# Reading a minibinder interface on a Nitrospira PDZ protein

Our target is a PDZ domain-containing protein from an unclassified Nitrospira, possibly just one domain of it: MTRDAYRAAVSEATSYVMAALVSAFGDNTLGLVPDVKVRDAVAVLGVLDGSPAHLAGLRKGDRVLMVNGQPVTTWTSLVPLSLPAILNVEREGTQREITVTKP

Our starting design is a helical minibinder of 89 residues: GPDLSRLRRLVFRLFEVFRELSPEDREELRREFRRRAYRILASRGVSRGAARNVVETVLIYEEDYRNIPPSELSNYSAGEALAEALARA

Predicted complex (target, then binder):
Amino acid sequence: MTRDAYRAAVSEATSYVMAALVSAFGDNTLGLVPDVKVRDAVAVLGVLDGSPAHLAGLRKGDRVLMVNGQPVTTWTSLVPLSLPAILNVEREGTQREITVTKP
Amino acid sequence: GPDLSRLRRLVFRLFEVFRELSPEDREELRREFRRRAYRILASRGVSRGAARNVVETVLIYEEDYRNIPPSELSNYSAGEALAEALARA
């Protein structure tokens, strides 16, 4: 790939993609990035460095089952999320309760 | 809302560029991506915190895409992943 084609691809994609994602991800106070390949749960692909999710110990591969006692059906119920919050998380086949505090 | 077909195509194009680069060139491109993305979002009045959230989210999806085995790419793409995330919003 030539350097000009490379720069053109980056420039066009960056402008459109950034604008498109602000409404969905700009207000991600929890810092959870969903793994959308997982269709039967709200699964964690990663956490934003230094975010409340990161500090609370949420990590890639976790499945968020409940928030404050309510079943989670879509990742958008976690963006934005009022903190503090209590998450019920499945990790490696076992459930645990993770308390996420305000930073 | 955004045109999900266009989003899918542009994310795919961007991530394929990253996938084709050497590790050194990829890190250079990731730095350039950050600089451009922050500039674009700032010009649109997006706060620094919101801009960081968006930029770093895209880069997490890029890393995940890079690690998808080639045998699975025909069934799933990062562009579709991001478009799917928006559709569920």
């Amino acid at each position: 790939m030539t350097r000009d084609a490379y720069r053109a691809a980056v420039s066009e994609a960056t402008s459109y993609v950034m604008a498109a994602l602000v409404s969905a991800f700009g207000d991600n106070t929890l810092g959870l990035v969903p793994d959308v390949k997982v269709r039967d749960a709200v699964a964690v692909l990663g956490v934003l460095d230094g975010s409340p999710a990161h500090l609370a110990g949420l990590r890639k591969g976790d499945r968020v089952l409940m928030v404050n006692g309510q079943p989670v059906t879509t990742w958008t119920s976690l963006v934005p999320l009022s903190l503090p919050a209590i998450l019920n998380v499945e990790r490696e086949g076992t459930q645990r309760e993770i308390t996420v505090t305000k930073p | 809302g955004p045109d999900l077909s266009r989003l899918r195509r542009l994310v795919f194009r961007l991530f394929e560029v990253f996938r084709e680069l050497s590790p050194e060139d990829r890190e250079e491109l990731r730095r350039e991506f950050r600089r451009r993305a922050y500039r674009i979002l700032a010009s649109r009045g997006v706060s620094r915190g919101a801009a960081r959230n968006v930029v770093e989210t895209v880069l997490i999806y890029e890393e995940d895409y890079r690690n998808i085995p080639p045998s699975e790419l025909s069934n799933y793409s990062a562009g579709e992943a991001l478009a799917e995330a928006l559709a569920r919003a």

Let's look at the site. A long target helix presents Y16, V17, M18, L21 and F25, a largely hydrophobic surface. Beside it, target strands and loops offer V33, V36, L45 and L48, along with the charged K37, R39, D49 and K60.

Every structure and outcome here is computed, and none is measured. Each step mutates the best design so far, which we call the template. Residues belong to the binder unless I assign them to the target.

## Step 1: L7I, R36Y, Y61T, Y76E

Introduced into the binder, L7I, R36Y, Y61T and Y76E give a severely compromised predicted affinity. The variant cannot be placed reliably, so we have only the old contacts to read. Y61 lies against target V33 and L45 and hydrogen-bonds to the backbone of target P34, a reach threonine probably cannot match. But L7, R36 and Y76 touch the target too, so the blame stays shared.

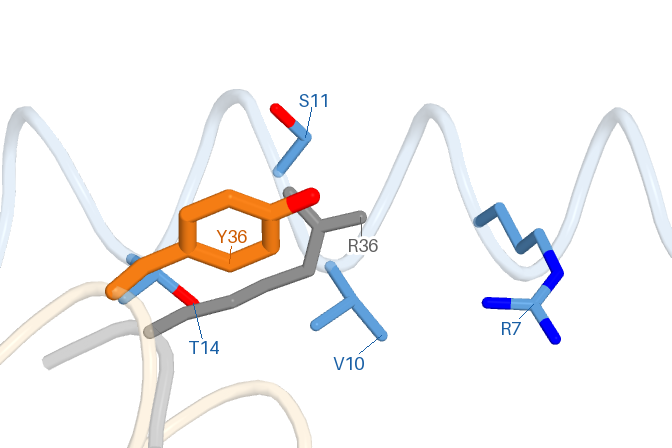
R36Y near target R7, V10, S11 and T14, with the variant laid onto the earlier pose; old side chains are gray, new ones orange and target residues blue. The close-ups each come from a single predicted structure, whose polar contacts are dashed; the text follows the consensus of the predictions, so the two can differ.

## Step 2: P2F, R6W, L7M, R13Y

For P2F, R6W, L7M and R13Y, the direction of predicted binding is sharply downward. F2 and W6 keep their predecessors' partners, but M7 only grazes target Y16 and V17, where leucine sat snugly. Y13 cannot make arginine's salt bridge to target E12, and D3 loses its hydrogen bond to target Y16. Adding aromatic bulk apparently does not make up for a poorer fit.

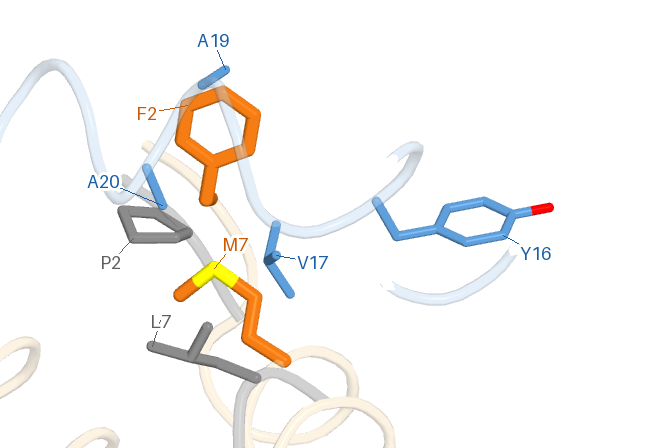
L7M and P2F beside target Y16, V17, A19 and A20.

## Step 3: L14V, N53D, A85V

We assess L14V, N53D and A85V, and the computed verdict is strongly detrimental. The shorter V14 no longer reaches target V10, and D53 loses the hydrogen bond to the backbone of target G26. Aspartate lacks asparagine's donor group, which may explain that loss. V85 stays against target F25 and W75.

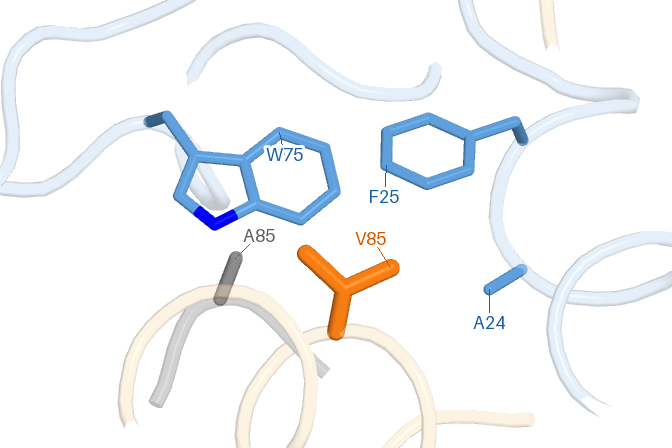
A85V with target A24, F25 and W75, the old binder laid onto the new pose.

## Step 4: E20D, E56M, D64E, A81S

With E20D, E56M, D64E and A81S in place, the binder is expected to bind much more loosely. Position 64 switches its salt bridge from target K37 to K60, and the other three positions hardly engage the target to begin with. Elsewhere, V58 leaves target M18. These modest shifts do not clearly explain so large a drop.

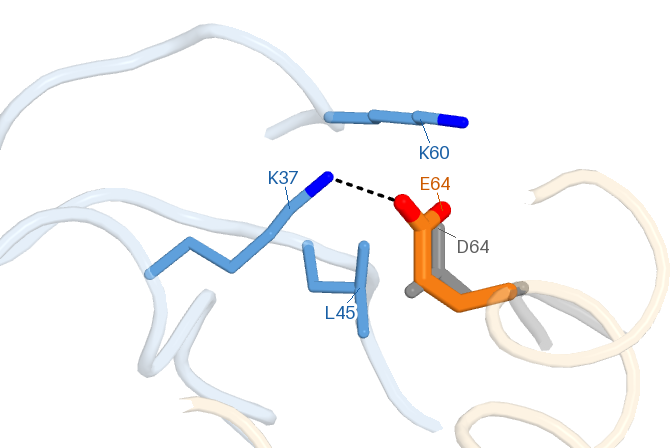
D64E among target K37, L45 and K60.

## Step 5: E32D, D64Q, R88F

Introducing E32D, D64Q and R88F compromises the predicted affinity. D32 keeps the salt bridge to target R7, while F88 trades a like-charge encounter with target R39 for contact with target W75. Neutral Q64 hydrogen-bonds to target K60 but has no salt bridge, so the missing charge is a plausible cost.

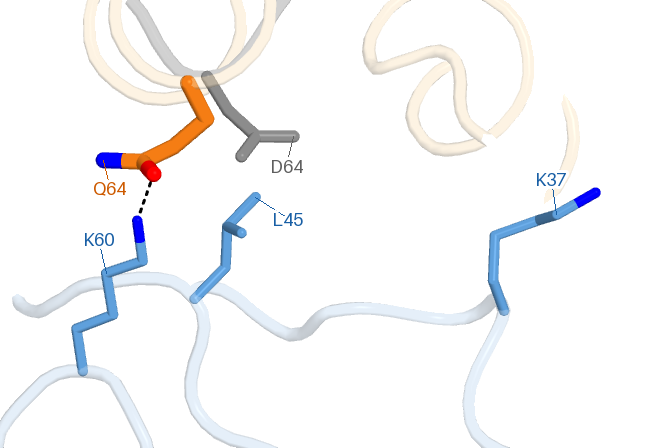
D64Q among target K37, L45 and K60.

## Step 6: R6Q, L7Y, L14V, D64A

With R6Q, L7Y, L14V and D64A, modelled binding heads steeply downward. Q6 lets go of target Y16, and the larger Y7 touches target A20 in place of Y16 and V17. V14 shifts from target V10 to A13, and A64 forfeits the salt bridge. Both the grip around target Y16 and the charge pairing suffer, and either could matter.

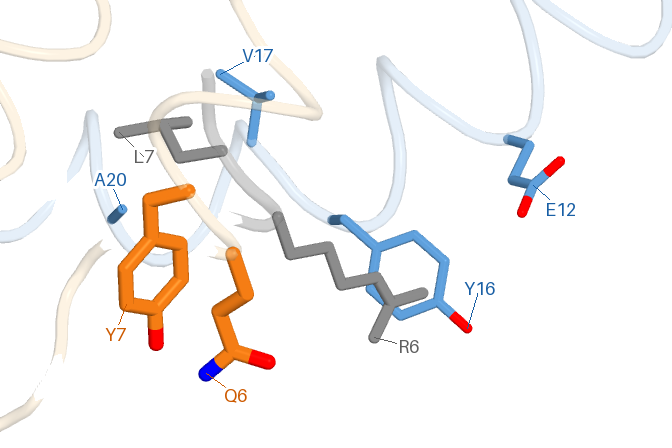
L7Y and R6Q with target E12, Y16, V17 and A20.

## Step 7: L29V, Y61S, D64W, Y76I

On L29V, Y61S, D64W and Y76I, the predicted verdict is highly detrimental. No dependable pose emerges. In the template, L29 meets the target helix, while Y61, D64 and Y76 together cover target V33, K37 and L45. Replacing them all may dismantle that patch.

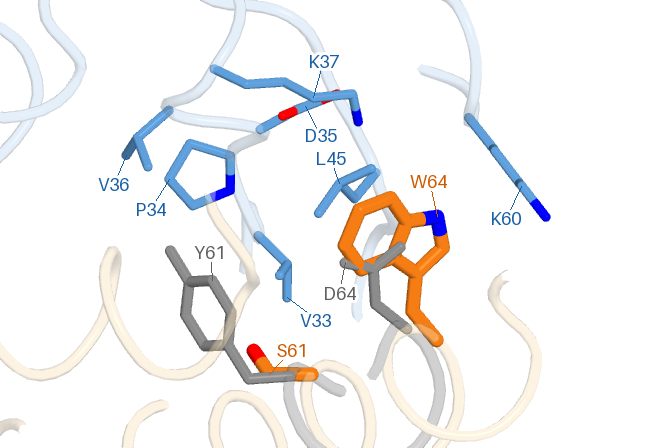
D64W and Y61S near target V33 through K37, L45 and K60.

## Step 8: L21E, A50G, N53D

Once it carries L21E, A50G and N53D, the binder is predicted to hold the target far more loosely. E21 gives up leucine's contact with target Y6. G50 lacks the methyl group that rested on target G26, and D53 loses its hydrogen bond there, keeping only target L48. Nothing new compensates.

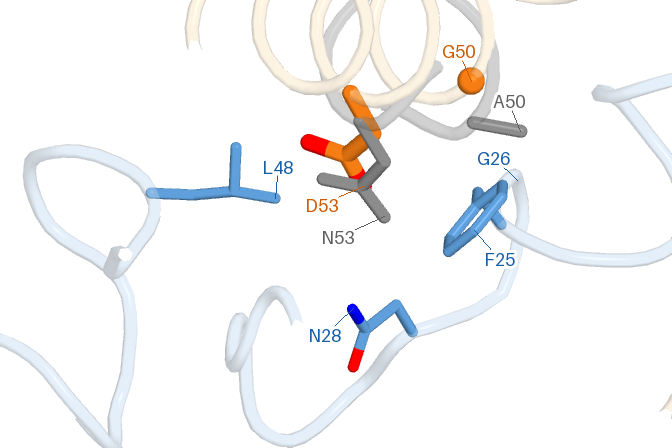
N53D and A50G beside target F25, G26, N28 and L48.

## Step 9: A78L

Introduced alone, A78L leaves the predicted affinity roughly conserved. Alanine makes no lasting contact, and leucine merely brushes target V36, probably burying too little surface to matter. The starting design remains our template.

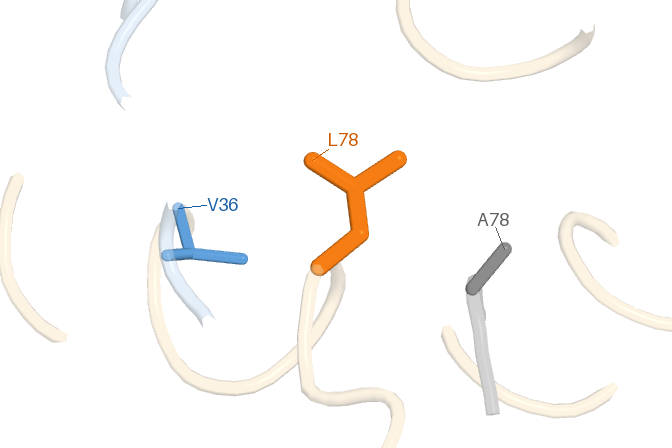
A78L near target V36, the old binder laid onto the new pose.

## Step 10: S74E

For S74E, computed binding moves in no clear direction. Neither serine nor glutamate engages the target, which likely explains why the added charge is tolerated. The template stands.

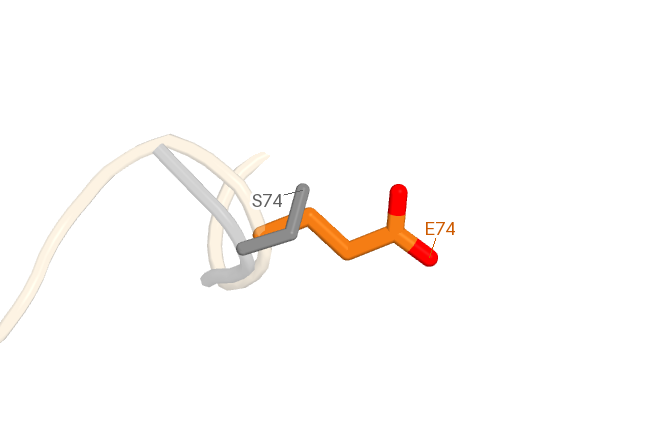
S74E, with no target residue near enough to draw.

## Step 11: N53Y

We assess N53Y, and the computed verdict is strongly detrimental. Tyrosine leaves target G26, spreads across target F25, N28, G31 and L48, and hydrogen-bonds to target N28 and the backbone of target L32. Meanwhile T57 loses target F25. Perhaps the ring crowds this corner. Notice that more contacts need not mean a better design.

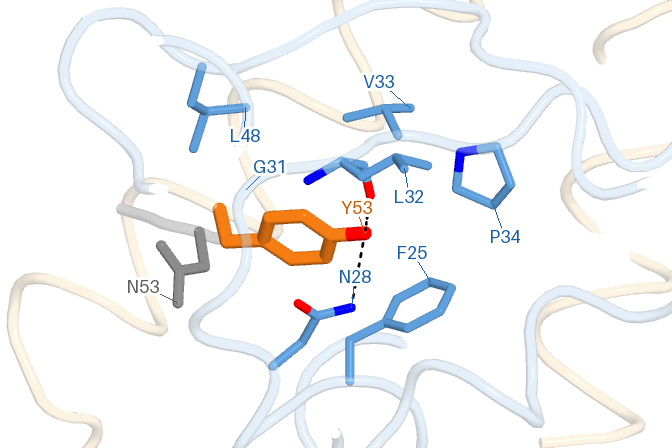
N53Y among target F25, N28, G31 through P34, and L48.

## Step 12: D25K, E32L, L82W

With D25K, E32L and L82W in place, the binder is expected to bind about as before. Position 25 stays clear of the target, and position 82 swaps a glancing touch on target L21 for one on V36. L32 loses the salt bridge to target R7, but R6 gains one to target E12, possibly offsetting it. We keep the template.

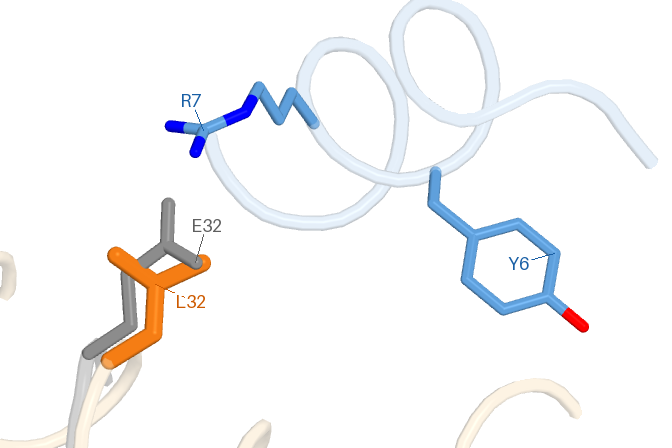
E32L beside target Y6 and R7.

## Step 13: I40P, N53Q, E84K

Together, I40P, N53Q and E84K give a badly compromised predicted affinity. Proline, which tends to disrupt helices, keeps little of isoleucine's contact with target T14 and S15. The longer Q53 moves its hydrogen bond from the backbone of target G26 to that of N28. K84 reverses a charge and loses the salt bridge to target R39. Any of these could contribute.

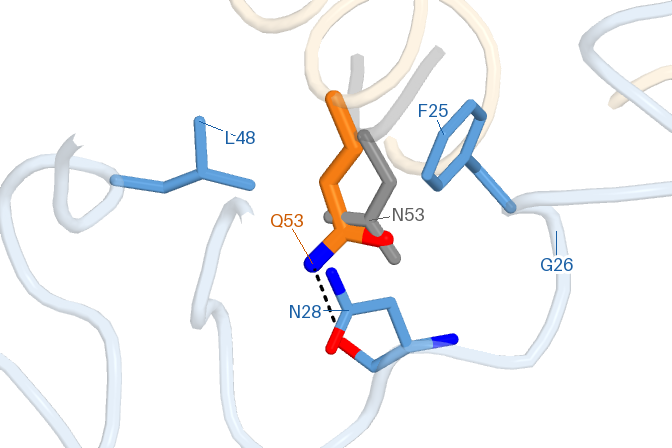
N53Q with target F25, G26, N28 and L48.

## Step 14: A85I

For A85I, predicted binding stays about level. Isoleucine keeps target F25 and W75 and adds V36, so there seems to be room here but little reward. That makes A85V a less likely culprit in step 3. The template is unchanged.

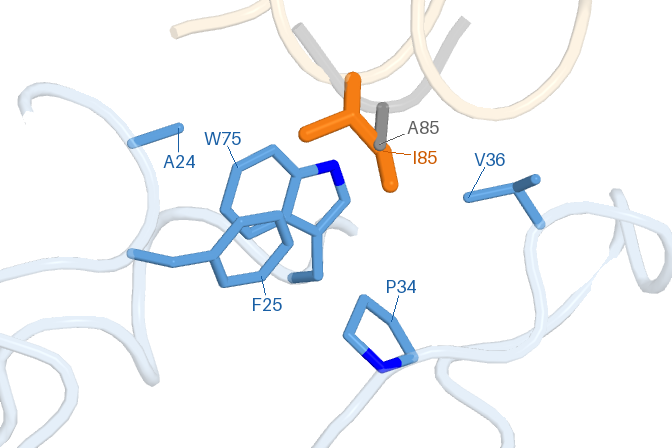
A85I among target A24, F25, P34, V36 and W75.

## Step 15: V46L, A50N, N53L

On V46L, A50N and N53L, the modelled verdict is detrimental. L46 still meets target V22, but N50 and L53 leave target G26 for the region around target L48. The pose shifts, V54 loses target M18 and V22, and R13 loses its salt bridge. The new contacts seem to come at the expense of those on the target helix.

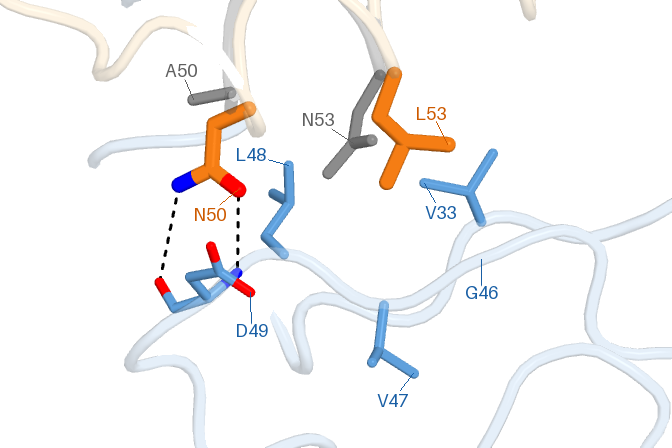
N53L and A50N with target V33 and G46 through D49, the old binder laid onto the new pose.

## Step 16: L21A, E56R, N67S, A78L

Once it carries L21A, E56R, N67S and A78L, the binder is predicted to bind more tightly, and this becomes our template. Where glutamate only skimmed target L48, R56 hydrogen-bonds to the backbone of target D49, placing a positive charge near an acidic residue. A21 withdraws from target Y6, S67 makes no lasting contact, and L78 lightly touches target V36 and K37.

E56R is the tempting explanation, since A78L alone did little, but it is not isolated. N53 also loses its hydrogen bond to target G26, so that bond cannot be the whole story at position 53.

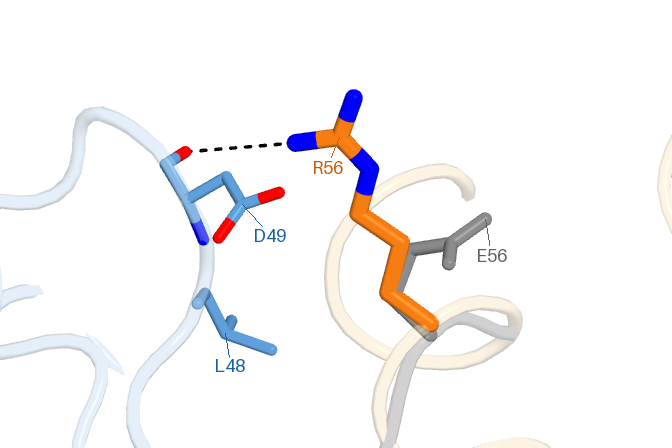
E56R beside target L48 and D49.

## Step 17: V58F

Introduced into this template, V58F improves the predicted affinity, and we carry it forward. Valine touches target M18 and L21, and phenylalanine keeps both while reaching target V17. The ring probably fills spare hydrophobic space. N53 regains its bond to target G26, though salt bridges to target R3 and E12 are lost. Here we can credit a single mutation.

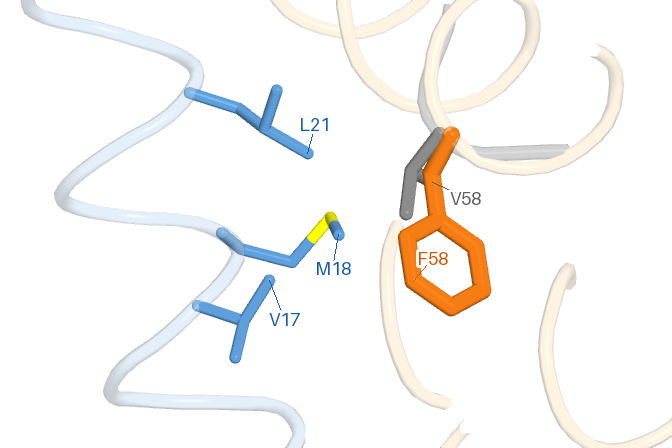
V58F against target V17, M18 and L21.

## Step 18: E16R, S43E, S74E

For E16R, S43E and S74E, the direction of predicted binding is upward, and all three join the template. None of these positions steadily touches the target, before or after. Elsewhere, R13 regains its salt bridge to target E12 and bonds to the backbone of target A9, while D64 switches from target K37 to K60. The effect may be indirect, and the contacts do not settle its cause.

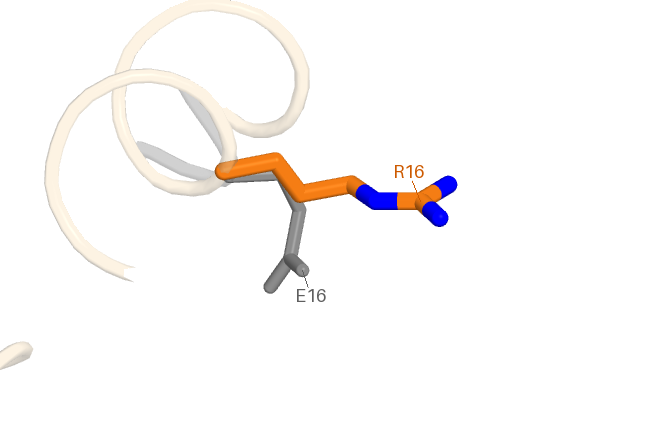
E16R, with no target residue near enough to draw.

## What this target wants

The best design, predicted to bind far better than the start, carries E16R, L21A, S43E, E56R, V58F, N67S, S74E and A78L: GPDLSRLRRLVFRLFRVFREASPEDREELRREFRRRAYRILAERGVSRGAARNVVRTFLIYEEDYRSIPPSELENYSLGEALAEALARA

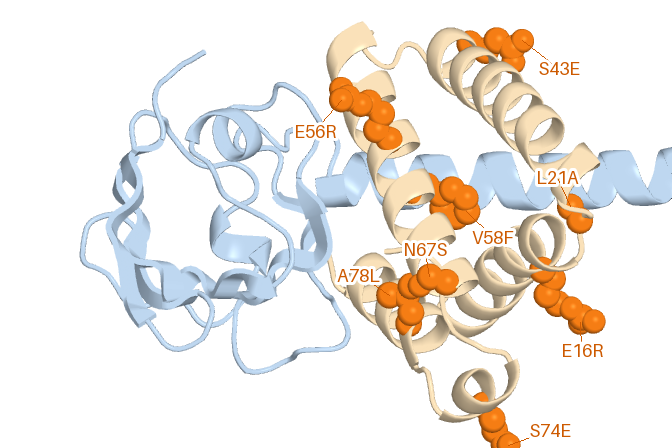
The whole final complex, with the target pale blue, the binder pale orange and side chains that differ from the start as orange spheres.

The predictions favor a well-fitted hydrophobic face against the target helix, built from L7, L10, L14, I40, V54 and L86. The clearest gain comes from an aromatic ring at position 58, over target V17, M18 and L21.

Along the target's strands and loops, they favor tyrosine at 61 and a compact asparagine at 53. Every variant replacing either fares worse, although only N53Y is tested alone. Around the rim, the favored designs place R13 by target E12, R56 by target D49, D64 by a target lysine and E84 by target R39, with the evidence coming from combined mutations.

The predictions argue against a bulky ring at 53 and, less directly, against proline at 40, disturbing L7, or shortening L14 or Y61. Extra bulk alone at 78 or 85 is tolerated but earns little. They favor adding it where the target's hydrophobic helix appears to have room.